A tyrosine on a loop just beyond a strand marks this site on a proline dehydrogenase family protein from Burkholderiaceae. Here a 92-residue minibinder is mutated against it, and each candidate is compared with the incumbent, the best design so far. Every structure and effect comes from comparing computed models, and none is measured.

Target: MEDINCTQKALDAFAKLEADGYSVGIALQAYLTRTYDDIVPLQARKSRMRICKGIYAEASEHLVDGASRDRAAINAHFVRHVSSTIQAGSFVGIATHDAQLIDALTKWLQRERIDRSRFEFQMLLGVCEPMRNALLAQGFNVGVYVPYGHDWYGYSTRRIKENPRIAGYIIAAMLHRNRAR

Starting binder: MVRNRFILEGSDDGIRIHLRADVSDEEKREEILEALEEFLESLGIDVAEDLREAVRELEDGREIRIFFPPPEARFDVEKARRLLERLRRILR

Folding the sequences together gives this model.
Amino acid sequence: MEDINCTQKALDAFAKLEADGYSVGIALQAYLTRTYDDIVPLQARKSRMRICKGIYAEASEHLVDGASRDRAAINAHFVRHVSSTIQAGSFVGIATHDAQLIDALTKWLQRERIDRSRFEFQMLLGVCEPMRNALLAQGFNVGVYVPYGHDWYGYSTRRIKENPRIAGYIIAAMLHRNRAR
Amino acid sequence: MVRNRFILEGSDDGIRIHLRADVSDEEKREEILEALEEFLESLGIDVAEDLREAVRELEDGREIRIFFPPPEARFDVEKARRLLERLRRILR
Repeated sequence: MEDINCTQKALDAFAKLEADGYSVGIALQAYLTRTYDDIVPLQARKSRMRICKGIYAEASEHLVDGASRDRAAINAHFVRHVSSTIQAGSFVGIATHDAQLIDALTKWLQRERIDRSRFEFQMLLGVCEPMRNALLAQGFNVGVYVPYGHDWYGYSTRRIKENPRIAGYIIAAMLHRNRAR
Repeated sequence: MVRNRFILEGSDDGIRIHLRADVSDEEKREEILEALEEFLESLGIDVAEDLREAVRELEDGREIRIFFPPPEARFDVEKARRLLERLRRILR
């Protein structure tokens, strides 16, 4: 319930700021069934969007089928939201470290000859660097986010739950930032 | 063409700030840092020294992408508007 209220509050705030002409963007989560509805007015306005799989535990009634059992079940919905947003003329940030999802999207983007100005991949600094380098070698744009704040460990543990093989990268990034004190 | 020099993104997935500053002026970089510090402190977020260095070292044509994960980073439209208005004036 509170996560649903947070989503609506974020959408309402974004709409007010966008209407006032500020440079703002909104993130949508592909694992939520409501995203199919929320995305429509955003696409109509050509709003800047970031699409991600989802990071919070949600009651299964709010999630797309199978998402609570298998994160791969989200991938088709993710691709659909990305492709429809590009077709609508919005900029889309493709926010994932999932190798299968990235492979599917790069193949689709290349086959359809999508203008690279319409999208970018978005990744966390120090996570899956070989994957990032492979995307750059293919000529894709990649935005790299630097996590700040002393509480970014909580975010990193949620990423480990989603993809345990990145645990080593996250631990190394944590040790590096702690030494920078 | 005018490029977006800052973007604020928010949702239940945290707060993200894209800062692309065509700013070679050290005074403007310090004003941007002050605006960011005020915003982050108003949200209860401690400002890390490596963030301060990153903003001070930001070169023309470069971009920094800053991420504050939940639960510490809660979206607040009034505070976000204050940040965005300050940045608009600084980067005018």

## Candidate 1: R65Q

Problem: Binder R65, on strand 3, forms a salt bridge with target E120, rests against G143, V144 and Y145, and pairs its backbone with V146. What does R65Q do?

Solution: Predicted affinity falls. Glutamine hydrogen-bonds to E120 and keeps Y145 and V146, but leaves G143 and V144. Arginine's charge and reach probably both matter.

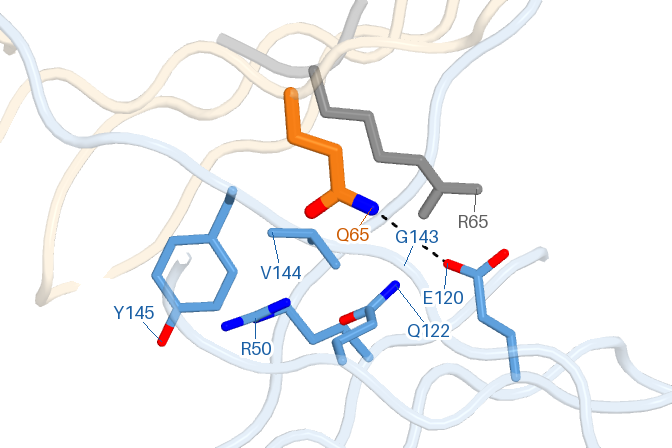
R65Q near target E120 and Y145, with the old side chain gray, the new one orange and target residues blue. Dashes in these pictures mark polar contacts in a single prediction; the text goes by what most predictions agree on, which may be fewer bonds.

## Candidate 2: R88L

Problem: On binder helix 3, R88 hydrogen-bonds to the backbone of target G21 and leans on Y22. How does R88L fare?

Solution: The predicted loss is large. The model cannot place this binder reliably, so any explanation is tentative, but leucine may be too short and nonpolar for this loop.

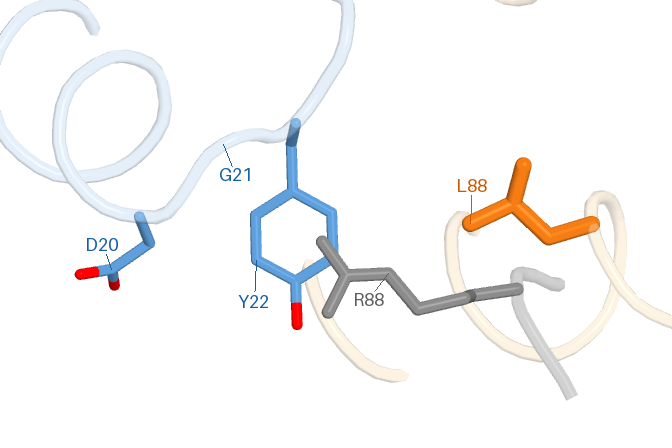
R88L beside target D20, G21 and Y22.

## Candidate 3: G10L

Problem: Binder G10, on strand 1, only grazes target A10, G25, I26 and A27. What follows from G10L?

Solution: This is a predicted gain, and it becomes the incumbent. Leucine meets target A13 and F14, and its backbone pairs with G25 and A27. It likely fills a hydrophobic space while steadying the strand.

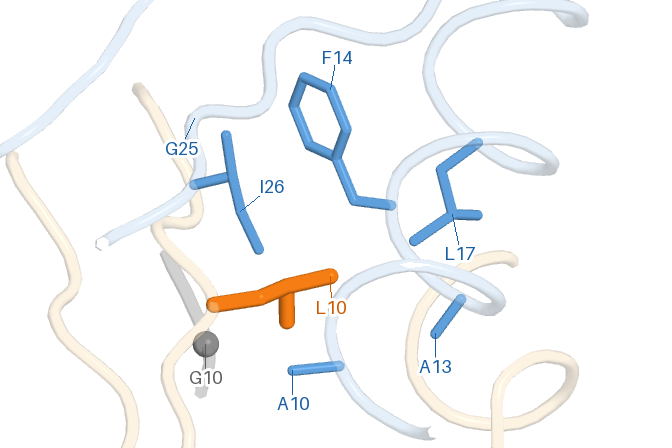
G10L among target A13, F14, G25 and I26.

## Candidate 4: S11F

Problem: Next along the binder strand, S11 brushes target A10 and A27. What happens with S11F?

Solution: The calculation strongly disfavors it. The ring contacts A27, but binder E9 loses its salt bridge to target R50, and binder F6 its hydrogen bond to S23. The strand seems to sit less well without serine.

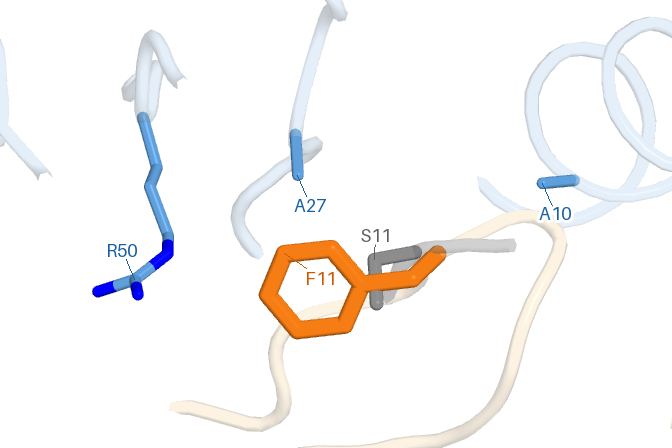
S11F near target A10, A27 and R50.

## Candidate 5: A48V

Problem: Binder A48, in a loop, lightly touches target Y148. Does A48V matter?

Solution: It is predicted to be harmless, and the incumbent stays. Valine merely skims target G149, so its extra bulk apparently finds little to bury.

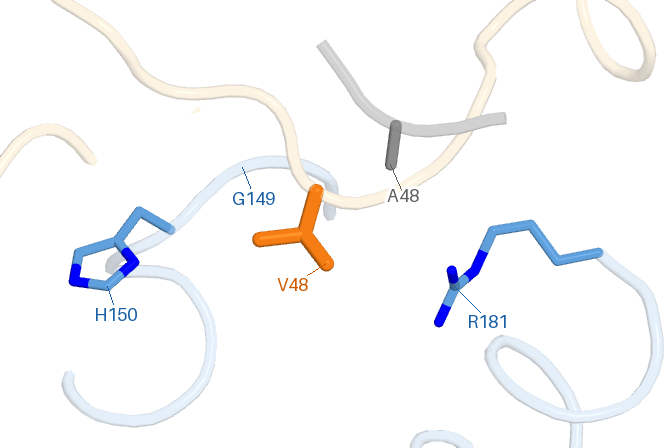
A48V near target G149 and H150, with the old binder laid onto the new pose.

## Candidate 6: R16E

Problem: Binder R16, on strand 2, lies against target Y145 and R50, despite sharing the latter's charge. What does R16E bring?

Solution: The result is a predicted loss. Glutamate forms a salt bridge with R50 and keeps Y145, but binder F67 loses its backbone bonds to target V146 and Y148. The new charge pair may not repay the disturbed strand pairing.

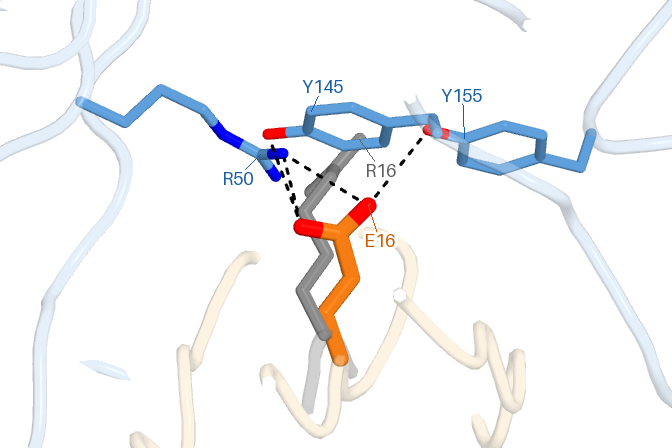
R16E with target R50, Y145 and Y155.

## Candidate 7: H18N

Problem: Binder H18, also on strand 2, touches and hydrogen-bonds to target Y145. How does H18N compare?

Solution: Predicted affinity holds steady, and H18 stays. Asparagine makes the same contacts, suggesting that an amide can stand in for the ring.

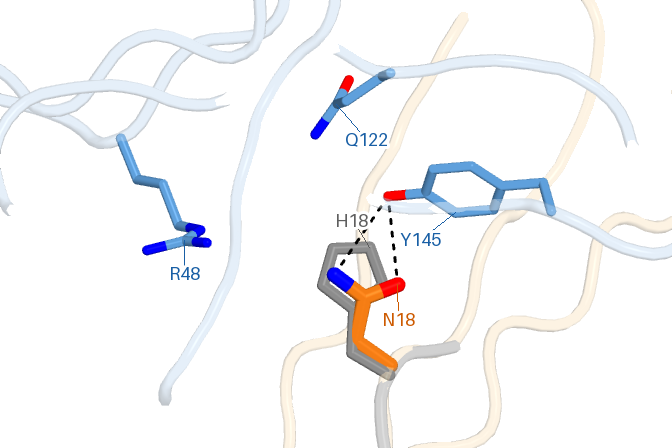
H18N near target R48, Q122 and Y145.

## Candidate 8: L51M

Problem: From binder helix 2, L51 presses against target Y148. What is the effect of L51M?

Solution: The calculation is indifferent, so leucine remains. Methionine also reaches Y148, which seems to accept either hydrophobic partner.

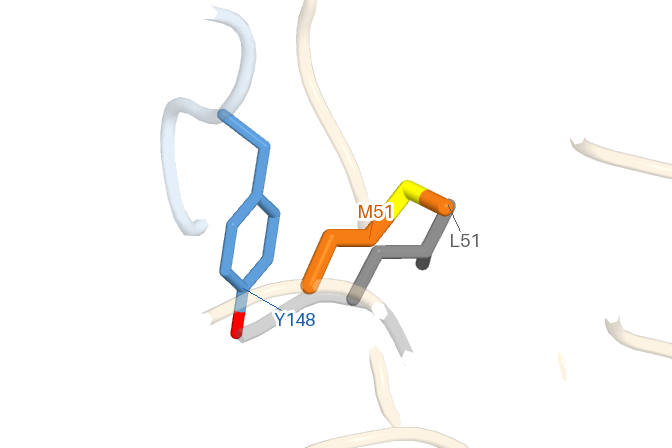
L51M beside target Y148.

## Candidate 9: D12S

Problem: In the loop after binder strand 1, D12 touches target C6 and hydrogen-bonds to T7 and Q29. What comes of D12S?

Solution: Predicted affinity rises sharply, making this the incumbent, with G10L retained. Serine keeps C6 and Q29 but releases T7. Elsewhere, binder I45 and D46 engage target Y148 and binder L84 reaches V24, while some contacts lapse, including binder R88's bond to G21. A smaller, neutral residue may let the whole binder settle better.

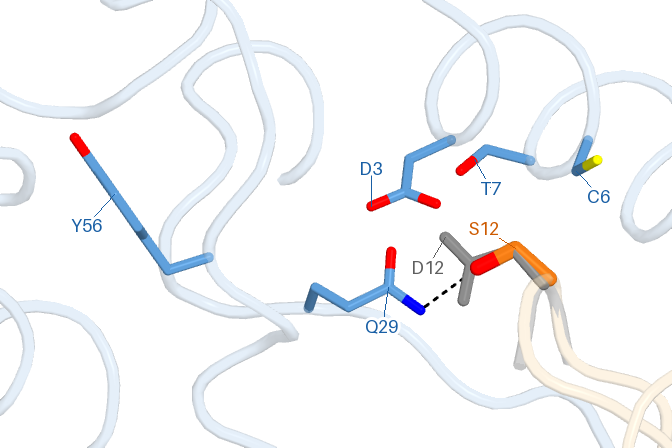
D12S among target C6, T7 and Q29.

## Candidate 10: S11A

Problem: Binder S11 still has only slight contact with target A10 and A27. How does S11A perform?

Solution: It is predicted to be very harmful. Alanine brushes the same residues, but the binder shifts position. Since phenylalanine also fares badly, serine's hydroxyl may help shape the strand's end, though the contacts do not show how.

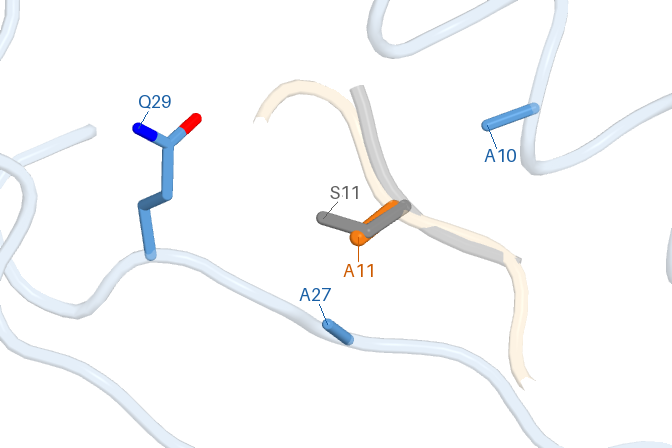
S11A near target A10, A27 and Q29.

## Candidate 11: L84F

Problem: Binder L84, on helix 3, nestles against target L17, Y22 and V24. What does L84F change?

Solution: There is no clear predicted gain or loss, and L84 stays. The binder shifts, and the ring meets Y22, S23 and V24. Binder F75 and A80 take over at L17, while F6 loses its bond to S23 and R88 leaves Y22. These trades seem to cancel.

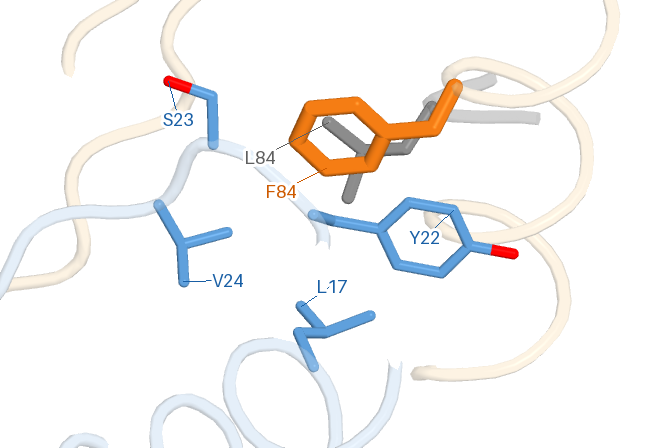
L84F among target L17, Y22, S23 and V24.

## Candidate 12: R16F

Problem: Binder R16 still sits against target R50 and Y145. Where does R16F lead?

Solution: Predicted affinity falls steeply. Phenylalanine touches both and removes the like-charge pairing, so the contacts leave the loss unexplained. Taken with R16E, this suggests that arginine's long, flexible shape or its charge is useful here.

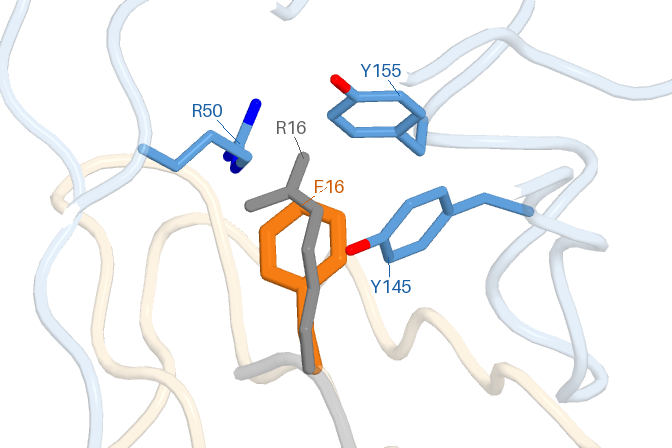
R16F with target R50, Y145 and Y155.

## Candidate 13: R81K

Problem: Binder R81, on helix 3, lies along target L17 and Y22 and forms a salt bridge with D20. What about R81K?

Solution: A large predicted loss follows. Lysine keeps those contacts, but binder I45, D46 and A48 let go of target Y148, while D50 moves onto it. Arginine's broad, flat tip may help set the binder's overall seating.

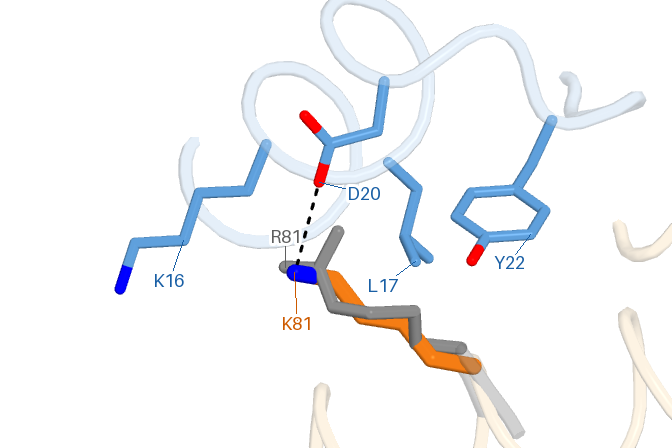
R81K near target L17, D20 and Y22.

## Candidate 14: S12E

Problem: Binder S12 touches target C6 and hydrogen-bonds to Q29. What results from S12E?

Solution: The mutation is heavily disfavored by the calculation. Glutamate touches Q29 without bonding to it and leaves C6, and the contacts with Y148 and V24 that came with serine disappear. Both acids trail serine here, probably through size, charge or both.

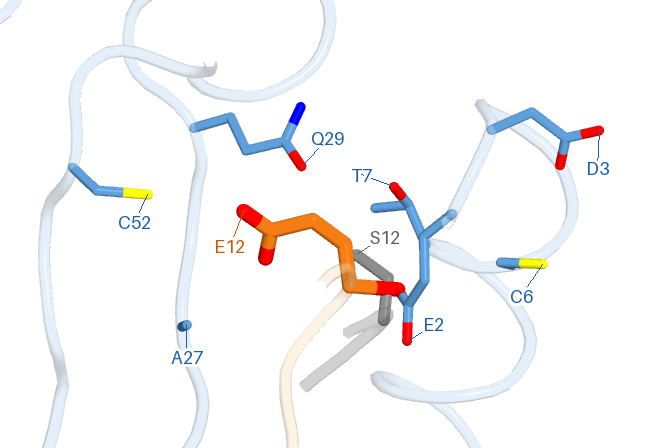
S12E among target D3, C6, T7 and Q29.

## Candidate 15: L8I

Problem: Binder L8, on strand 1, pairs its backbone with target S23 and G25. How does L8I turn out?

Solution: Predicted affinity falls markedly. The pairing survives, but binder I45, D46 and A48 lose target Y148. Branching next to the backbone may alter the binder's own packing, although the local contacts offer no explanation.

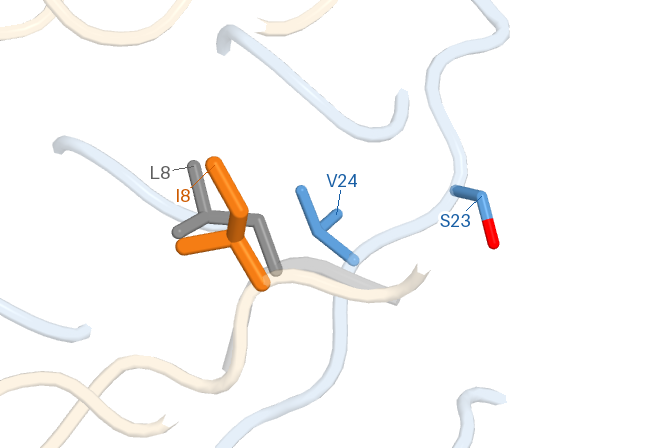
L8I beside target S23 and V24.

## The resulting design

The best design is candidate 9, G10L+D12S, with a confidently modelled interface and a large predicted gain over the start.

Final binder: MVRNRFILELSSDGIRIHLRADVSDEEKREEILEALEEFLESLGIDVAEDLREAVRELEDGREIRIFFPPPEARFDVEKARRLLERLRRILR

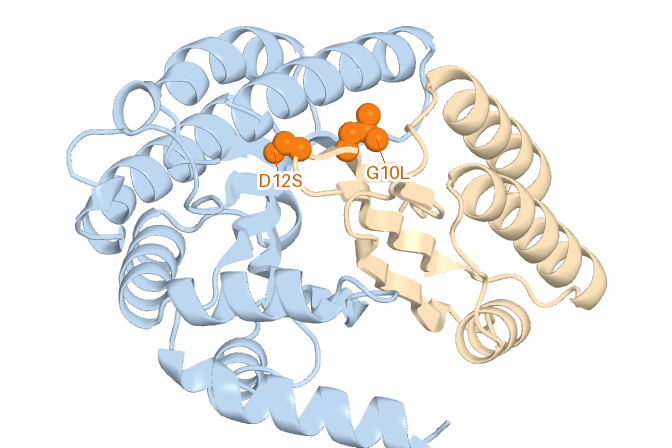
The final complex, with the target pale blue, the binder pale orange and the mutated side chains as orange spheres.

## What this target wants

The predictions favor backbone pairing along two stretches of the target: binder L8 and L10 with S23, G25 and A27, and binder R65 and F67 with V146 and Y148. They favor a hydrophobic side chain at binder position 10, facing target A13 and F14, and small, polar serines at 11 and 12, the latter bonding to target Q29.

Arginine is preferred at binder 65 for target E120, at 81 for D20, at 16 beside R50 and Y145 and, less certainly, at 88 beside Y22. Hydrophobic binder residues cover target Y148 and the L17, Y22 and V24 patch, with some latitude at binder 51 and 84. Binder positions 18 and 48 also tolerate a modest change.

The predictions advise against acids at binder 12, alanine or phenylalanine at 11, and isoleucine at 8. They also discourage every arginine replacement tried, even those that keep the local contacts or add a salt bridge.